# Substitutions in a minibinder against a tick transposon protein

The target is a transposon protein from hard ticks (Ixodidae), possibly a single domain of it.

Target sequence: MDLLQPQPRRNLHENGVLHIDAIDRTTFYRDFRFHKGDLDDFIVGLLIPGEVMSAQRVRVSDREALCMTLRRLAYPNRLWDLETIFNRHSYVISSVVSKVMSHIEYYFGHLLADLTVHG

The site is mostly helical, with hydrophobic side chains bordered by charged ones. The binder has 80 residues and meets it mainly through its first two helices and the loop between them.

Starting binder: NRKFREGLKALRMLLRVMEGESNEYAQQFIAVIGRLVEKAARLGLSDEARQFIQLLEEEGKTEPARRFRKILEAIERAQQ

Backbone model:
């Protein structure tokens, strides 16, 4: 049955955005391969901006952008699952993931430079 | 530096989540880390890069760690 039907959209806010807080911890780990309680540690540790804007000018929150990135790394061959999970076009998801990765390089470049100046 | 250690912890967790090297975004992420290893080496932070690479090997990320070690060693040779 499930193989013959699109998966229903689960855990979306009324506006259609992924409702991360509504996802139980077991389902979250299965879908994103990291623990839901670690999200804020990722955001702080990577200084993810509070909002990521895609090339299509779609604004995505820090938590959702990180979830997109983690899902893409953990499950690389599940393209339609991404659009169903996030309720966003794949072009938006790909743009957001690329921007998160560019941010990581930028931020860590500064962290490395700061180590040579301040210790 | 606390920010650097927190960032490194988050970075290692992303690498743990990464499933293989076959997809475009895994390759992009590995390239980002490789450029950061190169930058660390050029800044005189080779010991820090080596420690990071060793931790990746201990966590089972053997192929990315091998790539990063090659980058580190190439920069070190060019500096002699």
């Amino acid at each position: 049955m499930d193989l013959l039907q699109p998966q229903p959209r689960r855990n979306l806010h009324e506006n259609g955005v992924l409702h991360i807080d509504a996802i139980d911890r077991t389902t979250f780990y299965r879908d994103f391969r990291f623990h839901k309680g670690d999200l804020d540690d990722f955001i702080v540790g990577l200084l993810i901006p509070g909002e990521v804007m895609s090339a299509q000018r779609v604004r995505v929150s820090d938590r959702e952008a990180l979830c997109m990135t983690l899902r893409r790394l953990a499950y690389p061959n599940r393209l339609w699952d991404l659009e169903t999970i996030f309720n966003r076009h794949s072009y938006v998801i790909s743009s957001v993931v690329s921007k998160v990765m560019s941010h990581i390089e930028y931020y860590f470049g500064h962290l490395l430079a700061d180590l040579t100046v301040h210790g | 530096n606390r920010k650097f250690r927190e960032g490194l912890k988050a970075l290692r967790m992303l690498l743990r989540v990464m499933e293989g090297e076959s997809n475009e975004y895994a390759q992009q992420f590995i390239a980002v880390i490789g450029r950061l290893v190169e930058k660390a080496a050029r800044l005189g932070l080779s010991d820090e890069a080596r420690q990071f690479i060793q931790l990746l090997e201990e966590e089972g990320k053997t192929e990315p760690a091998r790539r990063f070690r090659k980058i580190l060693e190439a920069i070190e040779r060019a500096q002699q």

Structures and outcomes alike are computed: a prediction, not an assay, decides each verdict. Every trial makes substitutions in the reference, the best binder so far, and is compared with it.

## Helix 1 and the start of helix 2

Trial 1. If we introduce Phe4Ser and Gly7Lys, we see much looser predicted binding. In the reference, Phe4 rests against target Leu112 and Leu115, while Gly7 grazes target Gly45, Leu46 and Phe108. The variant cannot be placed reliably, so its contacts are unknown. Helix 1 plausibly suffers from losing an aromatic ring, gaining a charge beside hydrophobic residues, or both. The starting binder remains the reference.

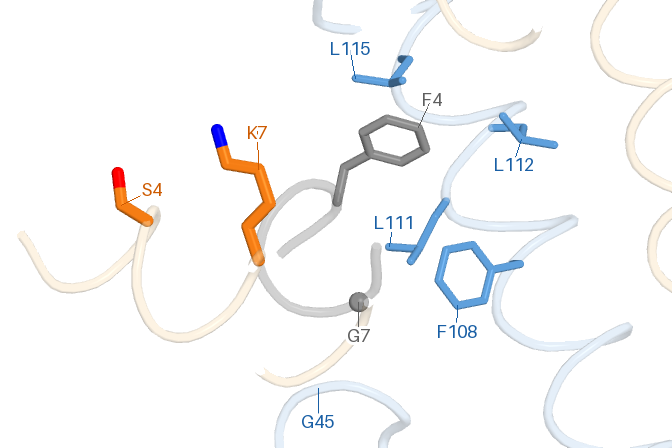
Gly7Lys and Phe4Ser overlaid on the earlier pose, with old side chains gray, new ones orange, and target residues, including Phe108, Leu112 and Leu115, blue. The close-ups each come from a single predicted structure, whose polar contacts are dashed; the discussion ignores those that don't recur across predictions.

Trial 2. Carrying Gly7Ala and Tyr25Glu, the binder is predicted to attach more firmly. Ala7 adds a methyl group that meets target Phe108. In helix 2, Glu25 gives up the tyrosine's contact with target Met101, keeps the hydrogen bond to target Ser94, and forms a salt bridge with target Arg72. Binder Asn23 and Gln28 also gain hydrogen bonds to the target. Closer packing and charge pairing could each help, and both substitutions enter the reference.

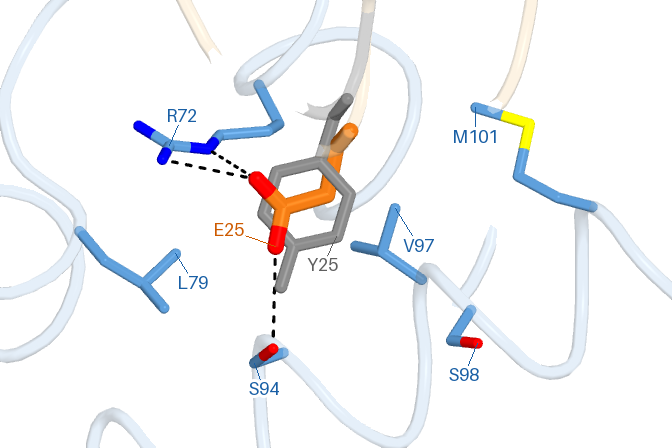
Tyr25Glu among target Arg72, Ser94, Val97 and Met101.

## The surface around target Phe108

Trial 3. Entry for the Phe4Met, Ala7Tyr and Leu36Gln variant. Predicted verdict: greatly impaired binder. Met4 keeps the phenylalanine's partners and adds target Leu111. Tyr7 spreads beyond target Phe108 and hydrogen-bonds to the backbone of target Ile104, while Gln36 holds a polar amide where leucine lay beside that same ring. Binder Leu11 and Ala40 lose target Phe108 and Leu112, respectively, suggesting that the new contacts displace better ones. The reference stands.

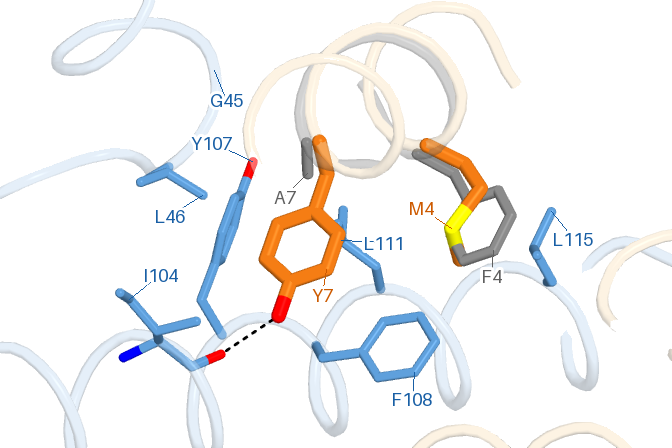
Ala7Tyr and Phe4Met near target Ile104, Tyr107, Phe108 and Leu111.

Trial 4. If we introduce Ala7Glu, Leu8Ile and Leu36Ile, the prediction is looser binding. Glu7 hydrogen-bonds to target Tyr107 but brings a charge against target Phe108 and Leu111, where shedding water may be costly. Position 8 stays marginal, and Ile36 keeps target Phe108 but loses target Glu105. Farther away, the backbone hydrogen bond between binder Glu19 and target Leu73 disappears. Nothing is carried forward.

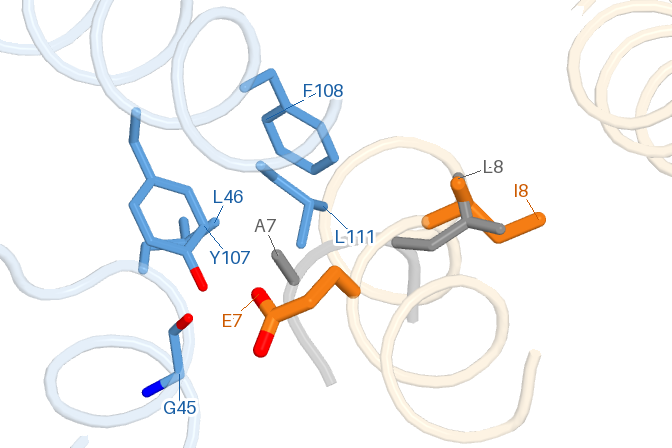
Ala7Glu and Leu8Ile beside target Tyr107, Phe108 and Leu111.

Trial 5. Carrying Glu6Leu, Leu11Trp and Asn23Asp, the binder is expected to attach less firmly. Position 6 remains peripheral. Trp11 reaches beyond target Phe108 to target Leu46 and Ile104, and Asp23 in the loop trades a hydrogen bond to the backbone of target Arg72 for a salt bridge. However, binder Phe4 loses target Phe108 and Leu112, and binder Leu14 loses target Phe42. The bulky indole may shift helix 1. We keep the reference.

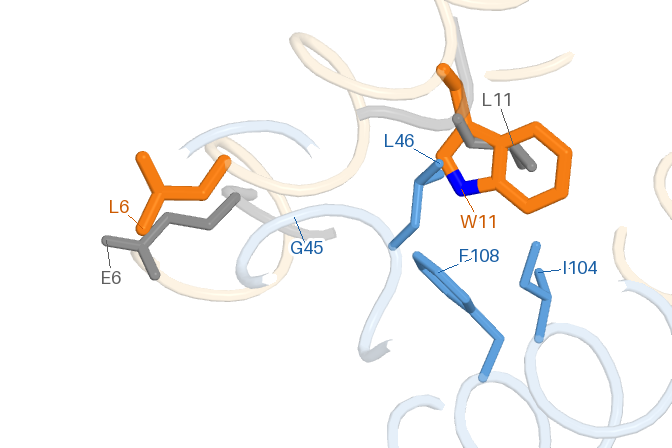
Leu11Trp and Glu6Leu with target Gly45, Leu46, Ile104 and Phe108.

## The target helix from Glu105 to Thr116

Trial 6. Entry for Lys3Gln, Leu36Met and Leu45Val. Computed verdict: impaired binder. Position 3 hardly engages the target in either form, and Met36 retains target Phe108 without target Glu105. Leu45, in the loop after helix 2, covers target Leu112, Leu115 and Thr116, whereas valine only brushes the first of these. The shorter reach may matter, as may losing the backbone hydrogen bond from binder Glu19. The variant is dropped.

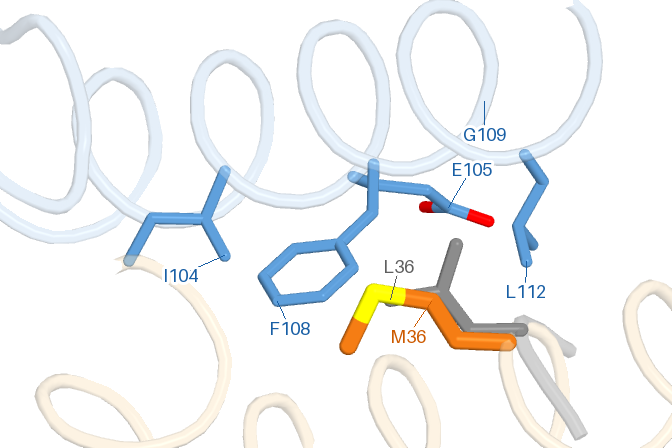
Leu36Met beside target Glu105, Phe108 and Leu112.

Trial 7. If we introduce Leu11Lys and Arg35Tyr, modelled binding becomes far looser. The reference sets Leu11 against target Phe108 and pairs Arg35 with target Glu105. No dependable arrangement emerges for the variant. Lysine would put a charge in a hydrophobic contact, and tyrosine cannot form the salt bridge, so either could be responsible. Neither is kept.

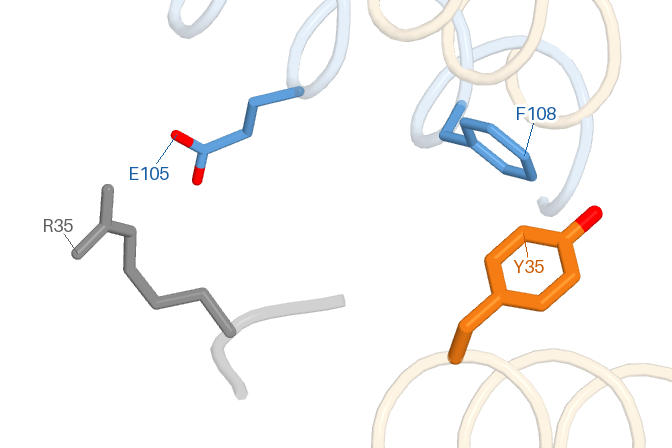
Arg35Tyr overlaid on the earlier pose, with target Glu105 and Phe108.

Trial 8. Carrying Lys3Ile and Leu43His, the binder is predicted to hold less firmly. Ile3, like lysine, only skims target Tyr107 and Leu111. At the end of helix 2, His43 keeps target Thr116 but loses target Leu112, suggesting that a polar ring suits this patch less well than leucine does. The reference is unchanged.

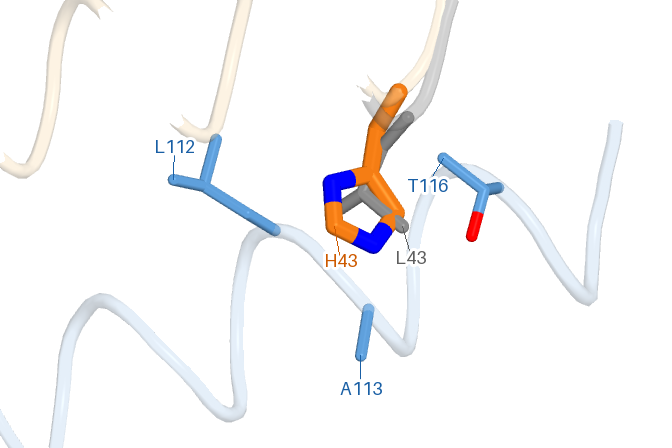
Leu43His near target Leu112, Ala113 and Thr116.

Trial 9. Entry for Ala7Tyr, Leu11Gln and Ala40Asp. Predicted verdict: severely impaired binder. In the reference, Ala7 and Leu11 meet target Phe108, and Ala40 meets target Leu112. The variant's placement is too uncertain to read. Bulk, polarity and charge arrive together on a hydrophobic face, and any of them might disrupt it. All are discarded.

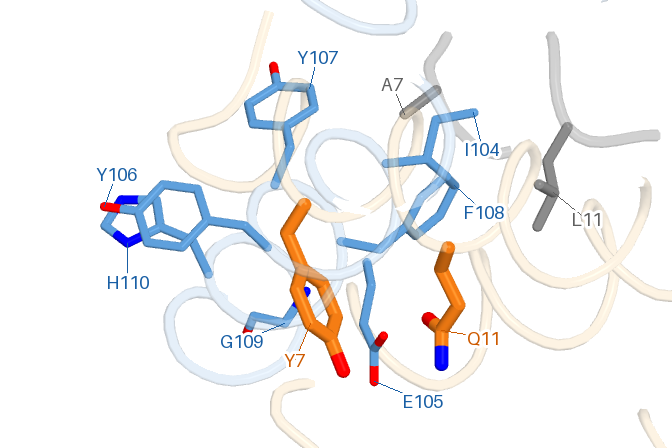
Ala7Tyr and Leu11Gln overlaid on the earlier pose, near target Ile104, Tyr107 and Phe108.

## Target Phe42, Arg72 and the facing binder helices

Trial 10. If we introduce Met13Gln, Asn23Gly and Gly44Lys, we see tighter predicted binding. In helix 1, Gln13 keeps the methionine's contact with target Phe42 and adds target Phe34, while binder Val17 gains target Phe34 and Leu73. Gly23 loses its hold on target Arg72, and loop position 44 makes no lasting contact before or after. Hydrogen bonds to target Ser94 and Ser98 also go. Better seating of helix 1 may outweigh these losses, though no single substitution can be credited. All three enter the reference.

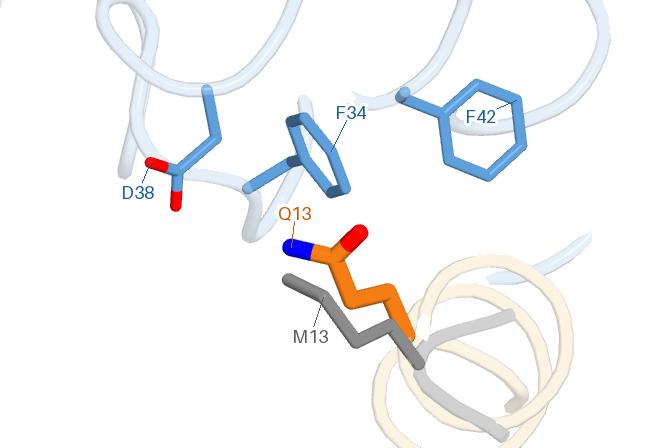
Met13Gln with target Phe34, Asp38 and Phe42.

Trial 11. Carrying Asn1Tyr, Leu36Phe and Ala40Val, the binder is expected to attach far less firmly. Asn1 lies at the fringe of the reference interface, Leu36 against target Glu105 and Phe108, and Ala40 against target Leu112. The variant has no trustworthy binding geometry. Enlarging two side chains a turn apart on helix 2 may overcrowd that face, even though both stay hydrophobic. The reference stands.

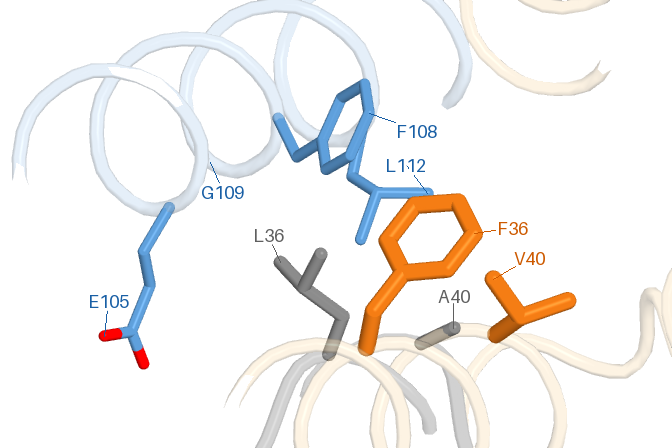
Leu36Phe and Ala40Val with target Glu105, Phe108, Gly109 and Leu112.

Trial 12. Entry for Lys3Met, Leu14Glu and Glu25Asp. Computed verdict: greatly impaired binder. In the reference, Lys3 is peripheral, Leu14 contacts target Phe42 and Leu73, and Glu25 pairs with target Arg72. The new complex cannot be modelled with confidence. A carboxylate in the hydrophobic seat of Leu14 is a likely cause, although the other substitutions may contribute. None is retained.

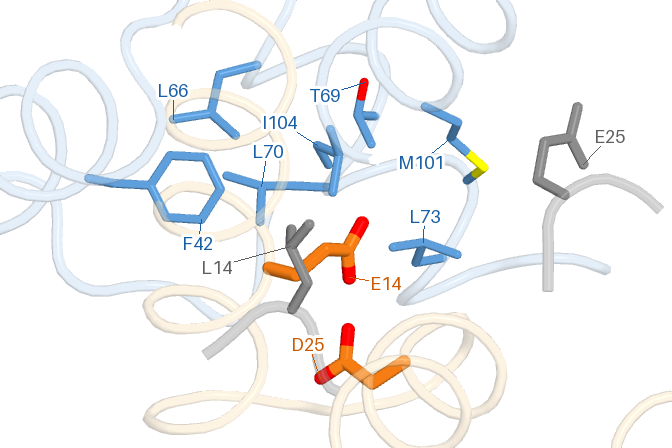
Leu14Glu and Glu25Asp overlaid on the earlier pose, with target Phe42, Leu70, Leu73 and Met101.

Trial 13. If we introduce Glu25Asp and Leu43Lys, predicted binding loosens. Asp25 preserves the salt bridge to target Arg72, and Lys43 still reaches target Leu112 and Thr116, so these contacts alone do not explain the result. Binder Glu48, in helix 3, does lose target Leu112 and Leu115, perhaps because the new charge disturbs that patch. We keep the reference.

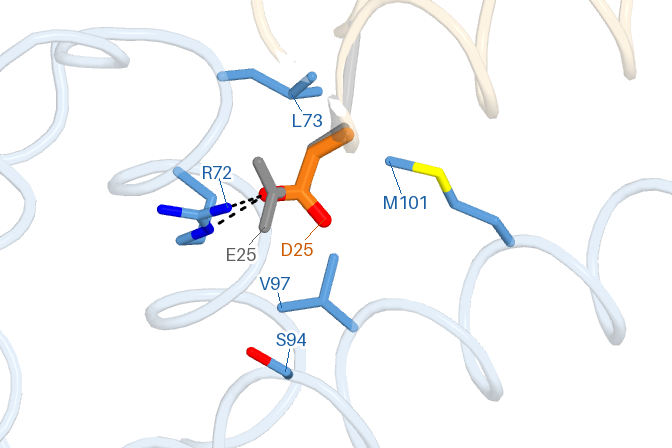
Glu25Asp beside target Arg72, Ser94 and Val97.

## The two-helix face from target Phe34 to Phe108

Trial 14. Carrying Gln13Ile, Met18Tyr and Phe29Leu, the binder is predicted to attach much less firmly. Ile13 retains target Phe34 and Phe42. In the loop, Tyr18 largely gives up the methionine's contact with target Leu73, which Leu29 in helix 2 now reaches alongside target Met101. Binder Val17 loses target Phe34, and binder Glu19 loses target Pro76. A poorer loop fit is possible, but the size of the decline is not clearly explained. The variant is set aside.

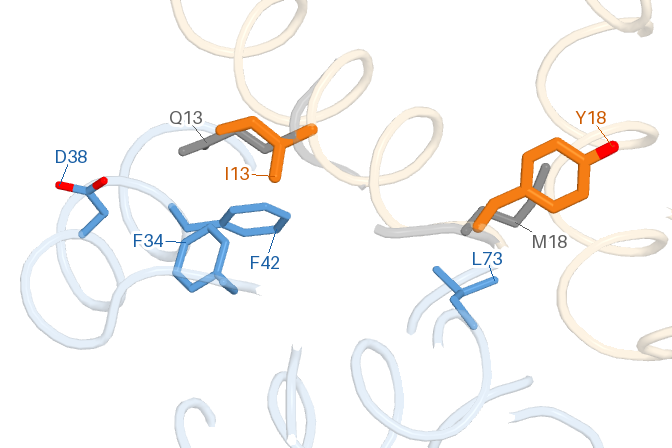
Gln13Ile and Met18Tyr with target Phe34, Phe42 and Leu73.

Trial 15. Entry for Arg35Pro and Leu36Arg. Predicted verdict: severely impaired binder. The reference has a salt bridge from Arg35 to target Glu105, with Leu36 against target Phe108. The variant finds no convincing position. Proline cannot pair charges and tends to break helices, while arginine would place a charge on the hydrophobic face. Neither is carried forward.

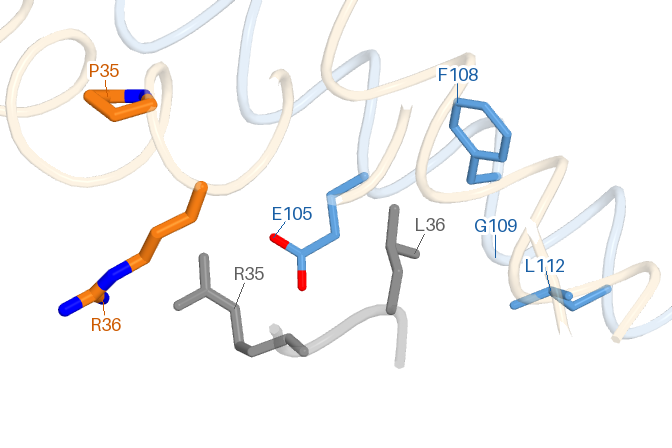
Leu36Arg and Arg35Pro overlaid on the earlier pose, near target Glu105, Phe108 and Leu112.

Trial 16. If we introduce Gln13Asn and Ala26Phe, computed binding is much looser. The shorter Asn13 keeps target Phe42 but misses target Phe34. Phe26 in helix 2, like alanine, scarcely reaches target Leu73. Binder Leu14 shifts from target Leu73 to target Leu70, and binder Leu8 loses target Phe108. Reduced reach or added bulk may be repositioning the helices. The reference is unchanged.

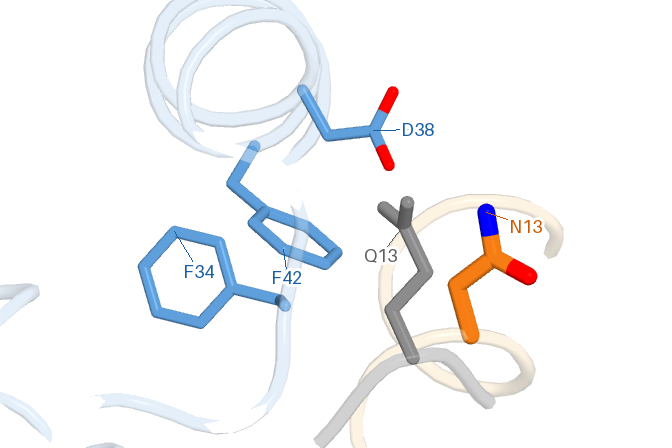
Gln13Asn with target Phe34, Asp38 and Phe42.

Trial 17. Carrying Ala7Val and Gln13Thr, the binder is expected to hold far less firmly. Val7 keeps target Phe108 and adds target Tyr107, and Thr13 retains target Phe34 and Phe42. Elsewhere gains and losses are mixed, with binder Val17 losing target Leu73, so contacts offer little explanation. Both new residues are beta-branched, which may destabilize helix 1. Neither is kept.

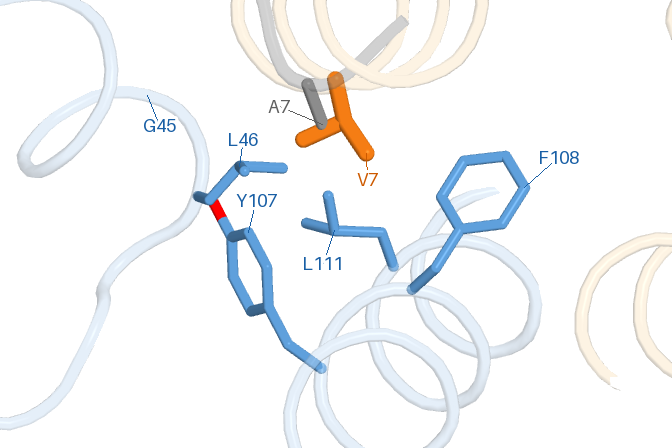
Ala7Val near target Leu46, Tyr107, Phe108 and Leu111.

## The whole interface

The best design comes from trial 10 and carries Gly7Ala, Met13Gln, Asn23Gly, Tyr25Glu and Gly44Lys. Its interface is modelled with confidence, and its predicted binding is far better than that of the starting binder.

Final binder: NRKFREALKALRQLLRVMEGESGEEAQQFIAVIGRLVEKAARLKLSDEARQFIQLLEEEGKTEPARRFRKILEAIERAQQ

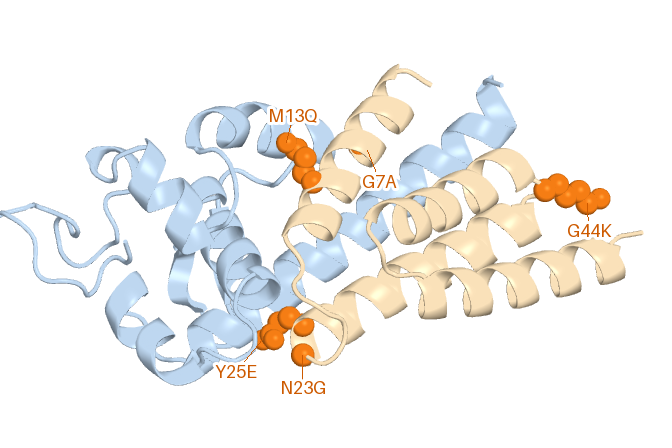
The final complex, with the target pale blue, the binder pale orange, and side chains that differ from the start as orange spheres.

The predictions favor a closely fitted hydrophobic face, although substitutions always come in groups here, so each positional preference is an inference. Binder Phe4, Ala7, Leu8, Leu11, Leu36 and Phe52 surround target Phe108, while binder Ala40, Leu43 and Leu45 cover target Leu112. The favored pattern is an aromatic ring at 4, small side chains at 7 and 40, and leucine at 11, 36, 43 and 45.

Toward target Phe34, Phe42 and Leu73, the predictions favor hydrophobic binder residues at 14, 17 and 18, with glutamine at 13. Polar links complete the interface: binder Glu25 pairs with target Arg72, binder Arg35 pairs with target Glu105, and the backbone of binder Glu19 hydrogen-bonds to that of target Leu73.

The predictions argue against charged or polar groups at binder positions 11, 14, 36, 40 and 43, anything larger than alanine at 7 or 40, shorter or beta-branched replacements for Gln13, and proline within helix 2. A larger side chain that gains contacts is no improvement in itself, especially when its neighbors lose theirs.